The target was a Bdellovibrionota protein containing an AsnC/Lrp transcription regulator ligand binding domain.

Target sequence: MSSKQSWQAWVDVKWKPGTPTTAWENWNGNPKVKGAWSTLGDWDCRLWLNVQTPDELEDFVWKDIRKNQWVDTTQTHWAKQWF

Starting minibinder sequence: SPLDPASLAEAERAAEELIRVAEERWGDSARIERLGVRLVRLLRRAGASGDFKLMHLLYFFIGQIKRNGGISPEQRRERIEELREVLRRIRALQ

Predicted structure:
Amino acid sequence: MSSKQSWQAWVDVKWKPGTPTTAWENWNGNPKVKGAWSTLGDWDCRLWLNVQTPDELEDFVWKDIRKNQWVDTTQTHWAKQWF
Amino acid sequence: SPLDPASLAEAERAAEELIRVAEERWGDSARIERLGVRLVRLLRRAGASGDFKLMHLLYFFIGQIKRNGGISPEQRRERIEELREVLRRIRALQ
Repeated sequence: MSSKQSWQAWVDVKWKPGTPTTAWENWNGNPKVKGAWSTLGDWDCRLWLNVQTPDELEDFVWKDIRKNQWVDTTQTHWAKQWF
Repeated sequence: SPLDPASLAEAERAAEELIRVAEERWGDSARIERLGVRLVRLLRRAGASGDFKLMHLLYFFIGQIKRNGGISPEQRRERIEELREVLRRIRALQ
């Protein structure tokens, strides 16, 4: 159950050149990833995260997203749900 | 939802053109990207965008072509073969 101060986080990911099409697979089944999308535009994919605190978000970004050898850059979108 | 045969035929021709240009003019990343995006639009119009593997390969290709200067010749061949798989899947829908 989310806390009373539930936060939503989306992380945009840009892959390195030469990334294989399977690079996302290490996130499949991870309980902190609520959803994942291929995207068009400046970013290559978006992860929707199930995290409770800003510290948990930053920990996941550094240890699970940016540690993926194929990830070039990320951008975090942290938001408070209105309703 | 039913597939639109005219849009699928158009998508097939667009995929063939995309592959041809990627093989012959790999450095023209802007043109290749535009052809890829056009193919996405045609596949959506055709009702074919629910094929995860097809759409994933195509979206991924478009992202990688923006950064094609860092892609090795072997990786280039892999991307083009993935486009050939996209074409095969389009043909299979017809």

All structures and binding outcomes here were computed, not measured.

Step 1 made three mutations in binder helix 3: L to F at position 57, G to N at position 63 and N to Y at position 68. L57 had rested on target T21, G63 had grazed target D44, and N68 had lacked a steady partner. Predicted affinity turned out higher than at the start, and this variant became the baseline. F57 stayed on target T21. N63 hydrogen-bonded to target D44 and the backbone of T39 and G41, and lay against L40. Y68 bonded to the target's W15 backbone and covered K16 and P17. These added bonds probably helped, though no mutation was tested alone.

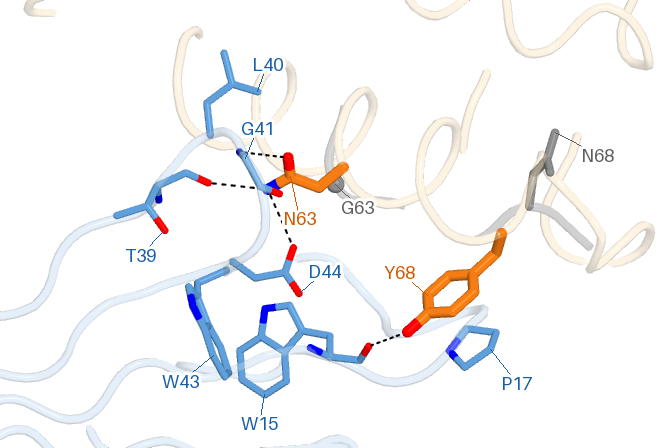
G to N at position 63 and N to Y at position 68 (old side chains gray, new orange), with target W15, P17, T39, G41 and D44 in blue. These views use one predicted model apiece and draw its polar contacts as dashes; the text counts only contacts that most of the models share.

Step 2 changed Y to Q at position 59, R to K at position 67 and E to D at position 78. Y59 had lain across target S38, T39 and L40. R67 had formed a salt bridge with target D44 and bonded to the G41 and D42 backbone, while E78, in binder helix 4, had no lasting contact. The variant was predicted to associate far less readily than the baseline. It could not be placed reliably, but losing the aromatic ring and arginine's branched set of hydrogen-bond donors was a plausible cause.

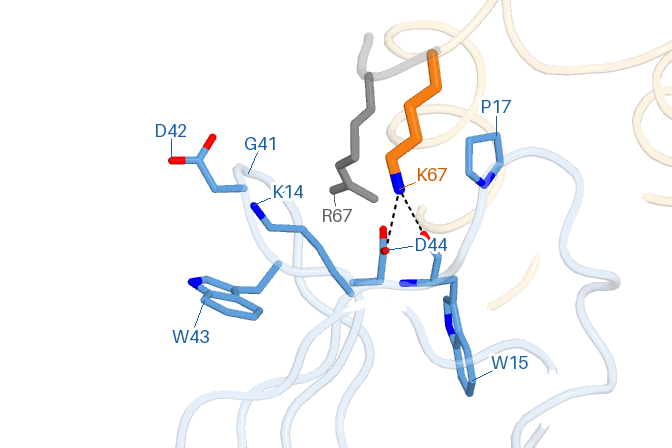
R to K at position 67, with target K14, G41, D42 and D44.

Step 3 changed F to M at position 60, Q to H at position 64 and R to K at position 67. F60 had touched target W15, T19, P20 and T21, Q64 had bonded to the target's K16 and G18 backbone, and R67 had paired with target D44. With these installed, the design proved a far inferior binder in the prediction. M60 reached target W15 and T21, H64 only brushed T19, and K67 kept the salt bridge but bonded to the W15 backbone. The lost backbone bonds of Q64 and R67 may have mattered.

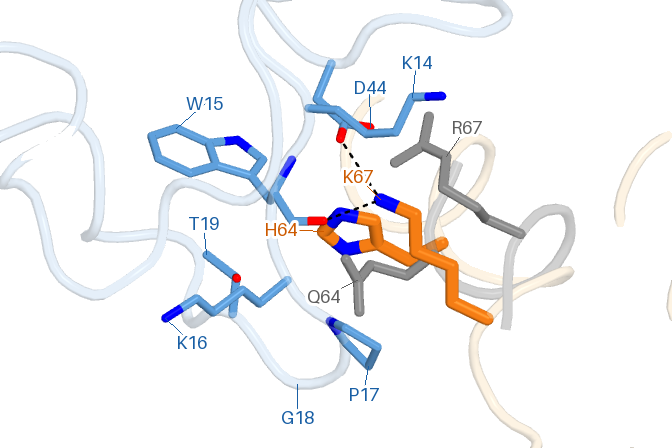
R to K at position 67 and Q to H at position 64, with target W15, K16, G18, T19 and D44.

Step 4 reverted N to G at position 63, where asparagine had engaged target T39, L40, G41 and D44. The target was predicted to find this a much looser partner than the baseline. Glycine scarcely reached target D44, and a regained bond from binder K66 to the target's G41 backbone did not compensate. The asparagine amide, able to both donate and accept hydrogen bonds, apparently suited this loop.

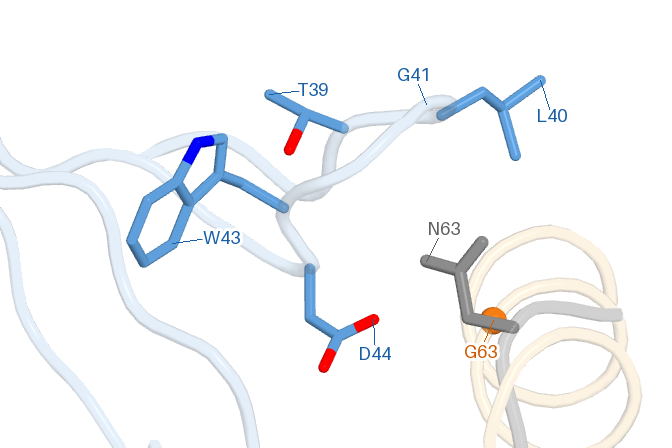
N to G at position 63, with target T39, L40, G41 and D44.

Step 5 changed Q to L at position 64, R to A at position 67 and Y to F at position 68. All three had bonded to target backbone: Q64 at K16 and G18, R67 at G41 and D42, and Y68 at W15. Binding was expected to decrease sharply relative to the baseline. No dependable complex emerged, probably because none of the new side chains could form those hydrogen bonds or the salt bridge.

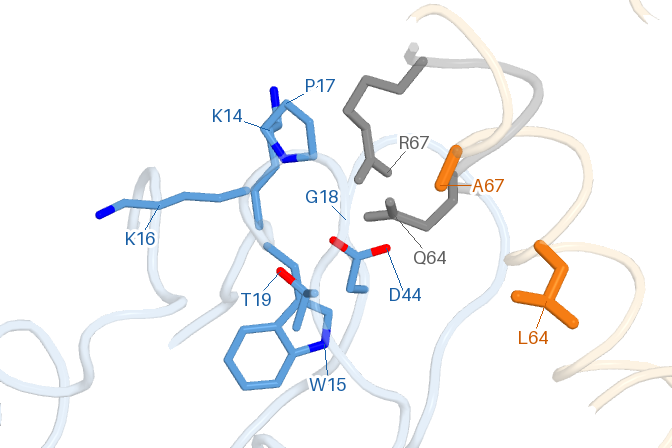
R to A at position 67 and Q to L at position 64, overlaid on the earlier design's pose beside target K16, G18 and D44.

Step 6 changed F to K at position 52, Y to R at position 68 and R to E at position 79. F52 had leaned on target W24, Y68 had engaged target W15 through P17, and R79 had bonded to the target's T19 backbone. The variant showed far weaker computed binding than the baseline. Its placement was uncertain, so the loss of two aromatic contacts was only a possible explanation.

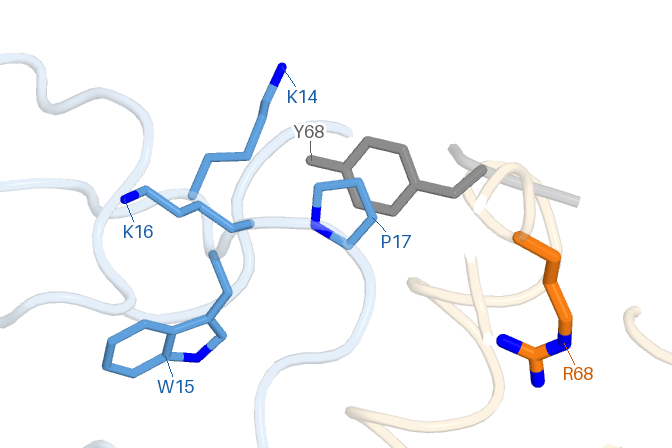
Y to R at position 68, with target K14, W15, K16 and P17.

Step 7 changed F to V at position 60 in helix 3, where the ring had spanned target W15, T19, P20 and T21. Predicted affinity came out higher, and the variant became the baseline. V60 touched only target T21, but binder H56 now settled against target T21 and S38, and binder Q64 against target P17. The smaller side chain may have let its neighbours seat more closely.

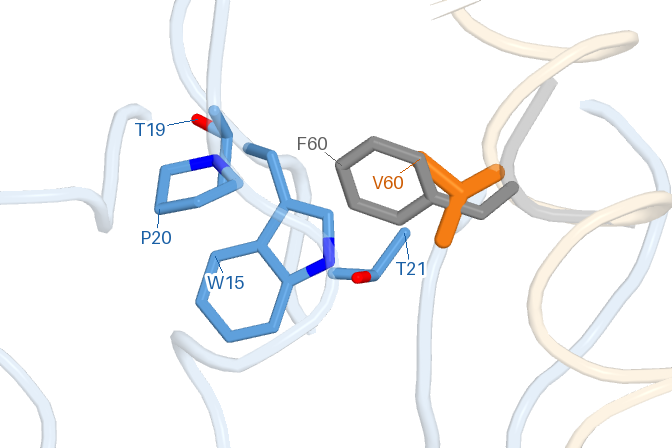
F to V at position 60, with target W15, T19, P20 and T21.

Step 8 changed F to Y at position 57, R to N at position 79 and E to Y at position 82. F57 had rested on target T21, E82 had hydrogen-bonded to it, and R79 had held the target's T19 backbone. The variant was modelled as associating less readily than the baseline. Both tyrosines lay against target T21, while N79 found no stable partner. The loss of hydrogen bonds from helix 4 probably contributed.

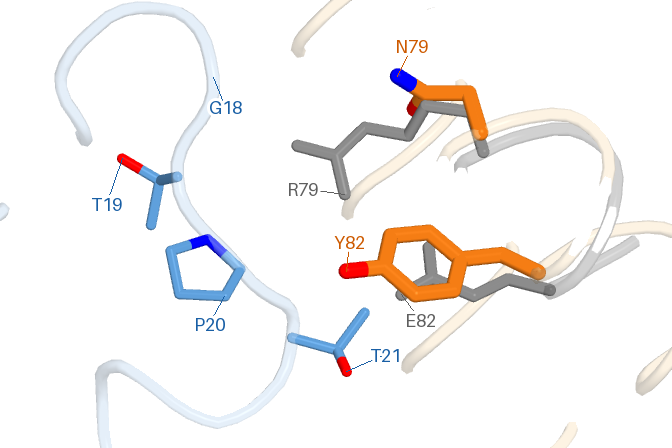
R to N at position 79 and E to Y at position 82, with target G18 through T21.

Step 9 changed F to W at position 52, Q to V at position 75 and E to N at position 82. F52 had contacted target W24, Q75 had skimmed target G18, and E82 had bonded to target T21. With these in place, the design was predicted to be a superior binder and became the baseline. W52 stayed against target W24, V75 sat on G18, and N82 hardly reached T21. V40, in binder helix 2, also met target L40. Better nonpolar packing may have outweighed the lost bond, though the mutations' shares were not separated.

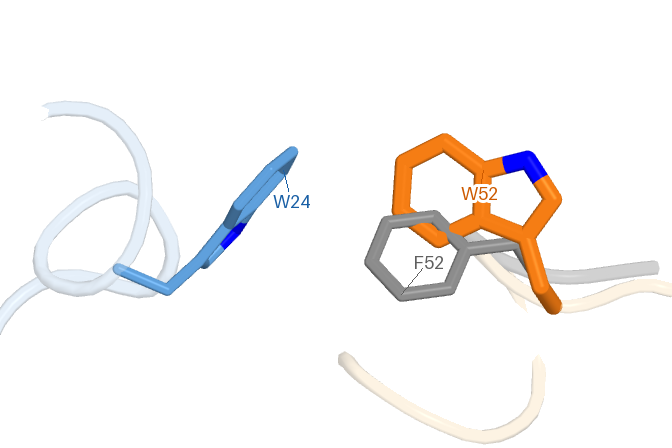
F to W at position 52, with target W24.

Step 10 changed R to E at position 79, where arginine had bonded to the target's T19 backbone. In the prediction, the target found this a looser partner than the baseline. E79 only grazed target T19, and binder V40 lost target L40. Glutamate, shorter and unable to donate a hydrogen bond, presumably could not take over arginine's role.

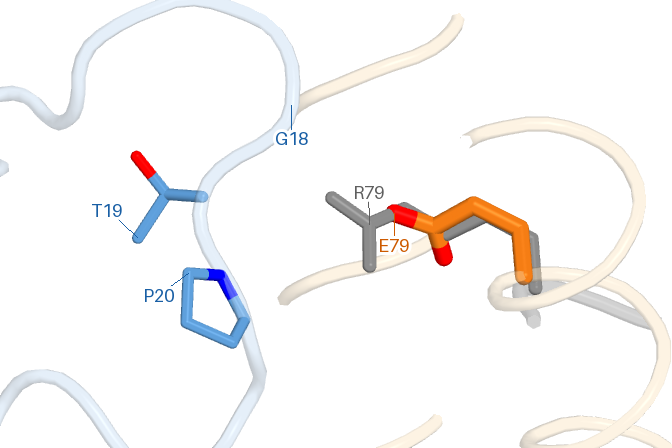
R to E at position 79, with target G18, T19 and P20.

Step 11 tried N to G at position 63 on the newer baseline, where N63 still engaged target T39 through G41 and D44. Binding was expected to decrease, though less steeply than in step 4. G63 barely met target D44, while binder K66 gained a bond to the target's G41 backbone and a salt bridge with D42. These may have softened the loss.

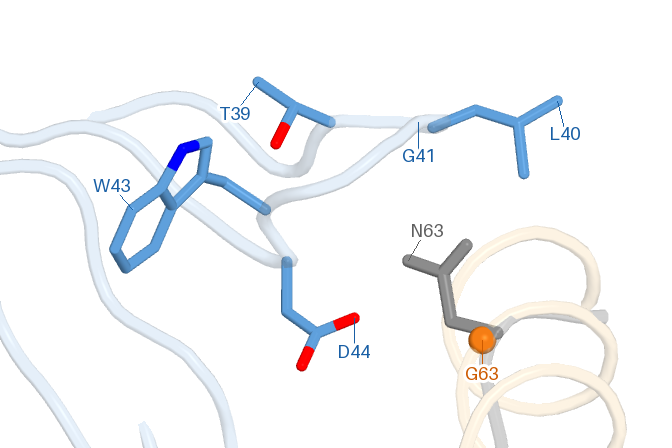
N to G at position 63, with target T39, G41, W43 and D44.

Step 12 changed N to G at position 63, Y to N at position 68 and I to L at position 71. N63 had held the target loop around L40, Y68 had covered target K16 and P17, and I71, in a binder loop, had brushed target G18. The variant showed much weaker predicted binding than the baseline. No trustworthy arrangement was found, plausibly because anchors on two target loops went together.

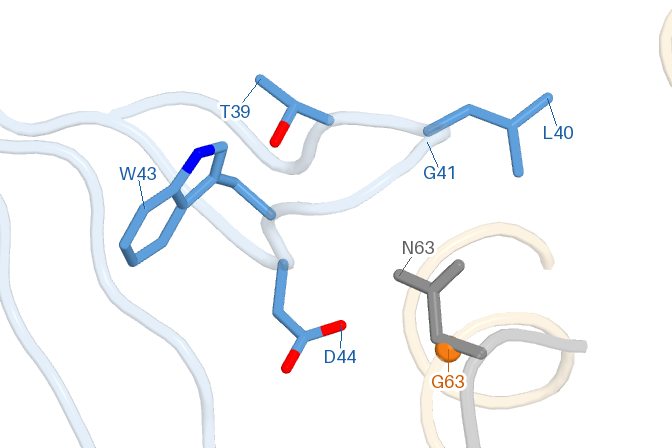
N to G at position 63, beside target T39 through G41 and D44.

Step 13 changed Y to I at position 59, Q to S at position 64 and R to T at position 67. Y59 had covered target S38 through L40, Q64 had bonded to target K16 and G18, and R67 had paired with target D44. Computed affinity turned out far lower than the baseline's. The binding geometry was unresolved, but the shorter side chains probably could not reach the old partners.

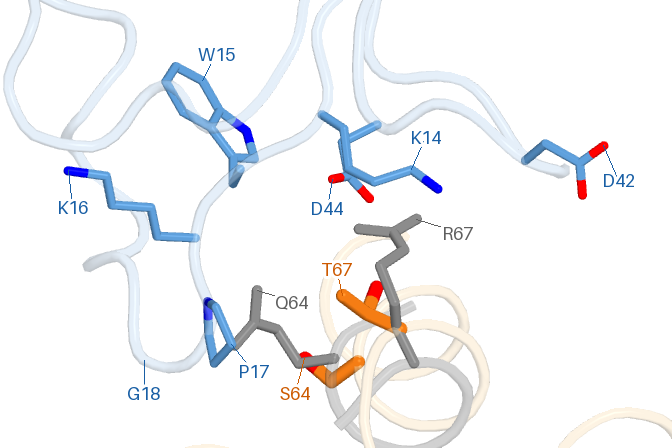
R to T at position 67 and Q to S at position 64, with target K16, G18, D42 and D44.

Step 14 changed V to K at position 40, N to D at position 63 and R to G at position 79. V40 and N63 had both touched target L40, N63 had also bonded to target D44, and R79 to target T19. The variant was predicted to associate much less readily than the baseline. With no reliable complex, the causes were conjecture: aspartate could repel target D44, lysine put charge beside a leucine, and glycine could loosen helix 4.

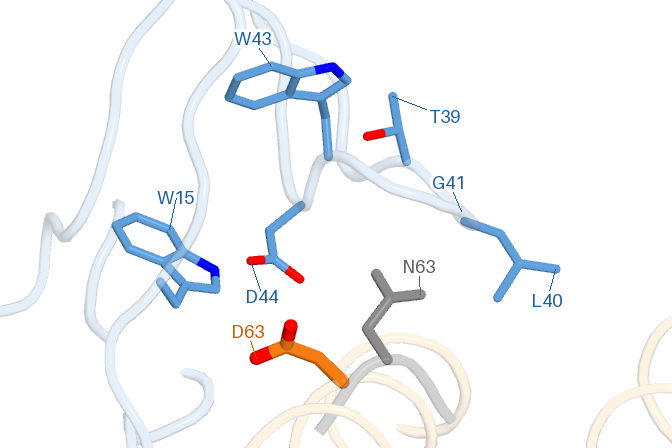
N to D at position 63, overlaid on the earlier design's pose beside target T39, L40, G41 and D44.

Step 15 changed Q to T at position 64, where glutamine had bonded to the target's K16 and G18 backbone. With threonine installed, the design was computed to be far inferior to the baseline. T64 held no steady contact, binder Y68 lost target K16, and binder V40 lost target L40. Polarity alone seemed insufficient without glutamine's reach and amide.

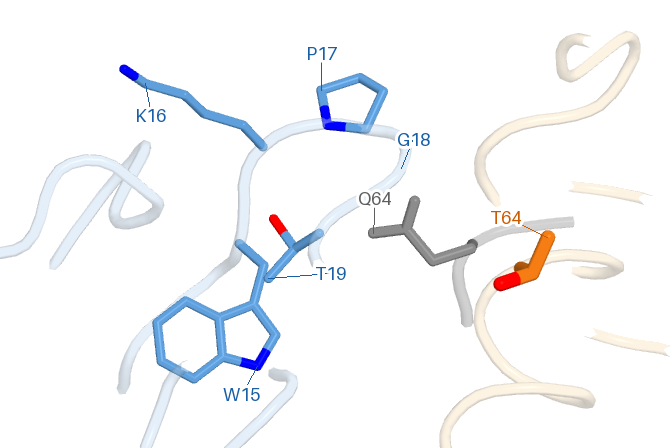
Q to T at position 64, with target W15 through T19.

Step 16 changed Y to Q at position 59, R to Q at position 67 and V to I at position 75. Y59 had lain over target S38 through L40, R67 had paired with target D44, and V75 had sat on target G18. The target was predicted to find this a far looser partner than the baseline. The variant had no convincing placement, perhaps because both the ring and the positive charge were gone.

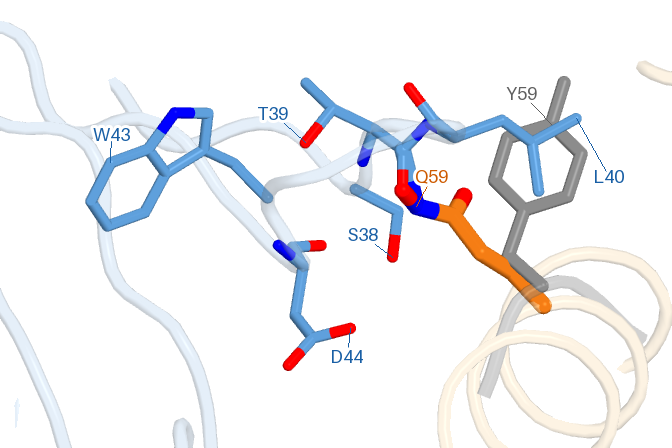
Y to Q at position 59, with target S38, T39 and L40.

The best design came from step 9 and carried the mutations of steps 1, 7 and 9. Its interface was confidently modelled, and its predicted binding was far better than at the start.

Final sequence: SPLDPASLAEAERAAEELIRVAEERWGDSARIERLGVRLVRLLRRAGASGDWKLMHFLYVFINQIKRYGGISPEVRRERIENLREVLRRIRALQ

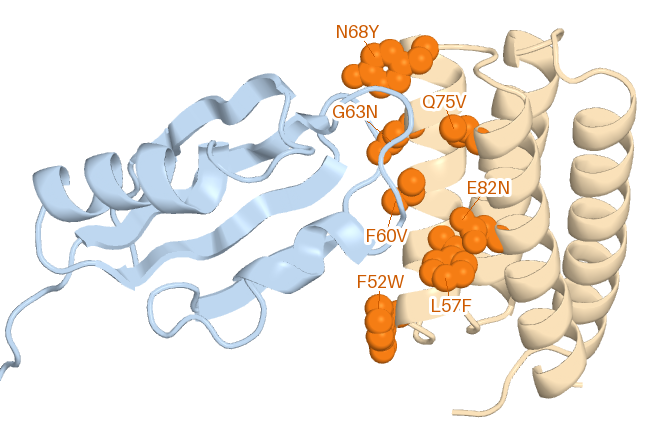
The final complex, with the target pale blue, the binder pale orange and side chains that differ from the start as orange spheres.

The predictions favored a helix 3 whose side chains hydrogen-bonded to the target's loop backbone. Single mutations gave the clearest support to N63, facing target T39, G41 and D44, and Q64, facing target K16 and G18, with help from R79 on helix 4 at target T19. Compact valine was preferred to phenylalanine at position 60. Combined mutations suggested, less directly, keeping R67 against target D44, small nonpolar V75 on target G18, and aromatic rings at positions 52, 59 and 68, over target W24, S38 through L40, and K16 and P17 respectively. The predictions disfavored glycine at 63, threonine at 64 and glutamate at 79, as well as every combination tried that replaced Y59, R67 or Y68.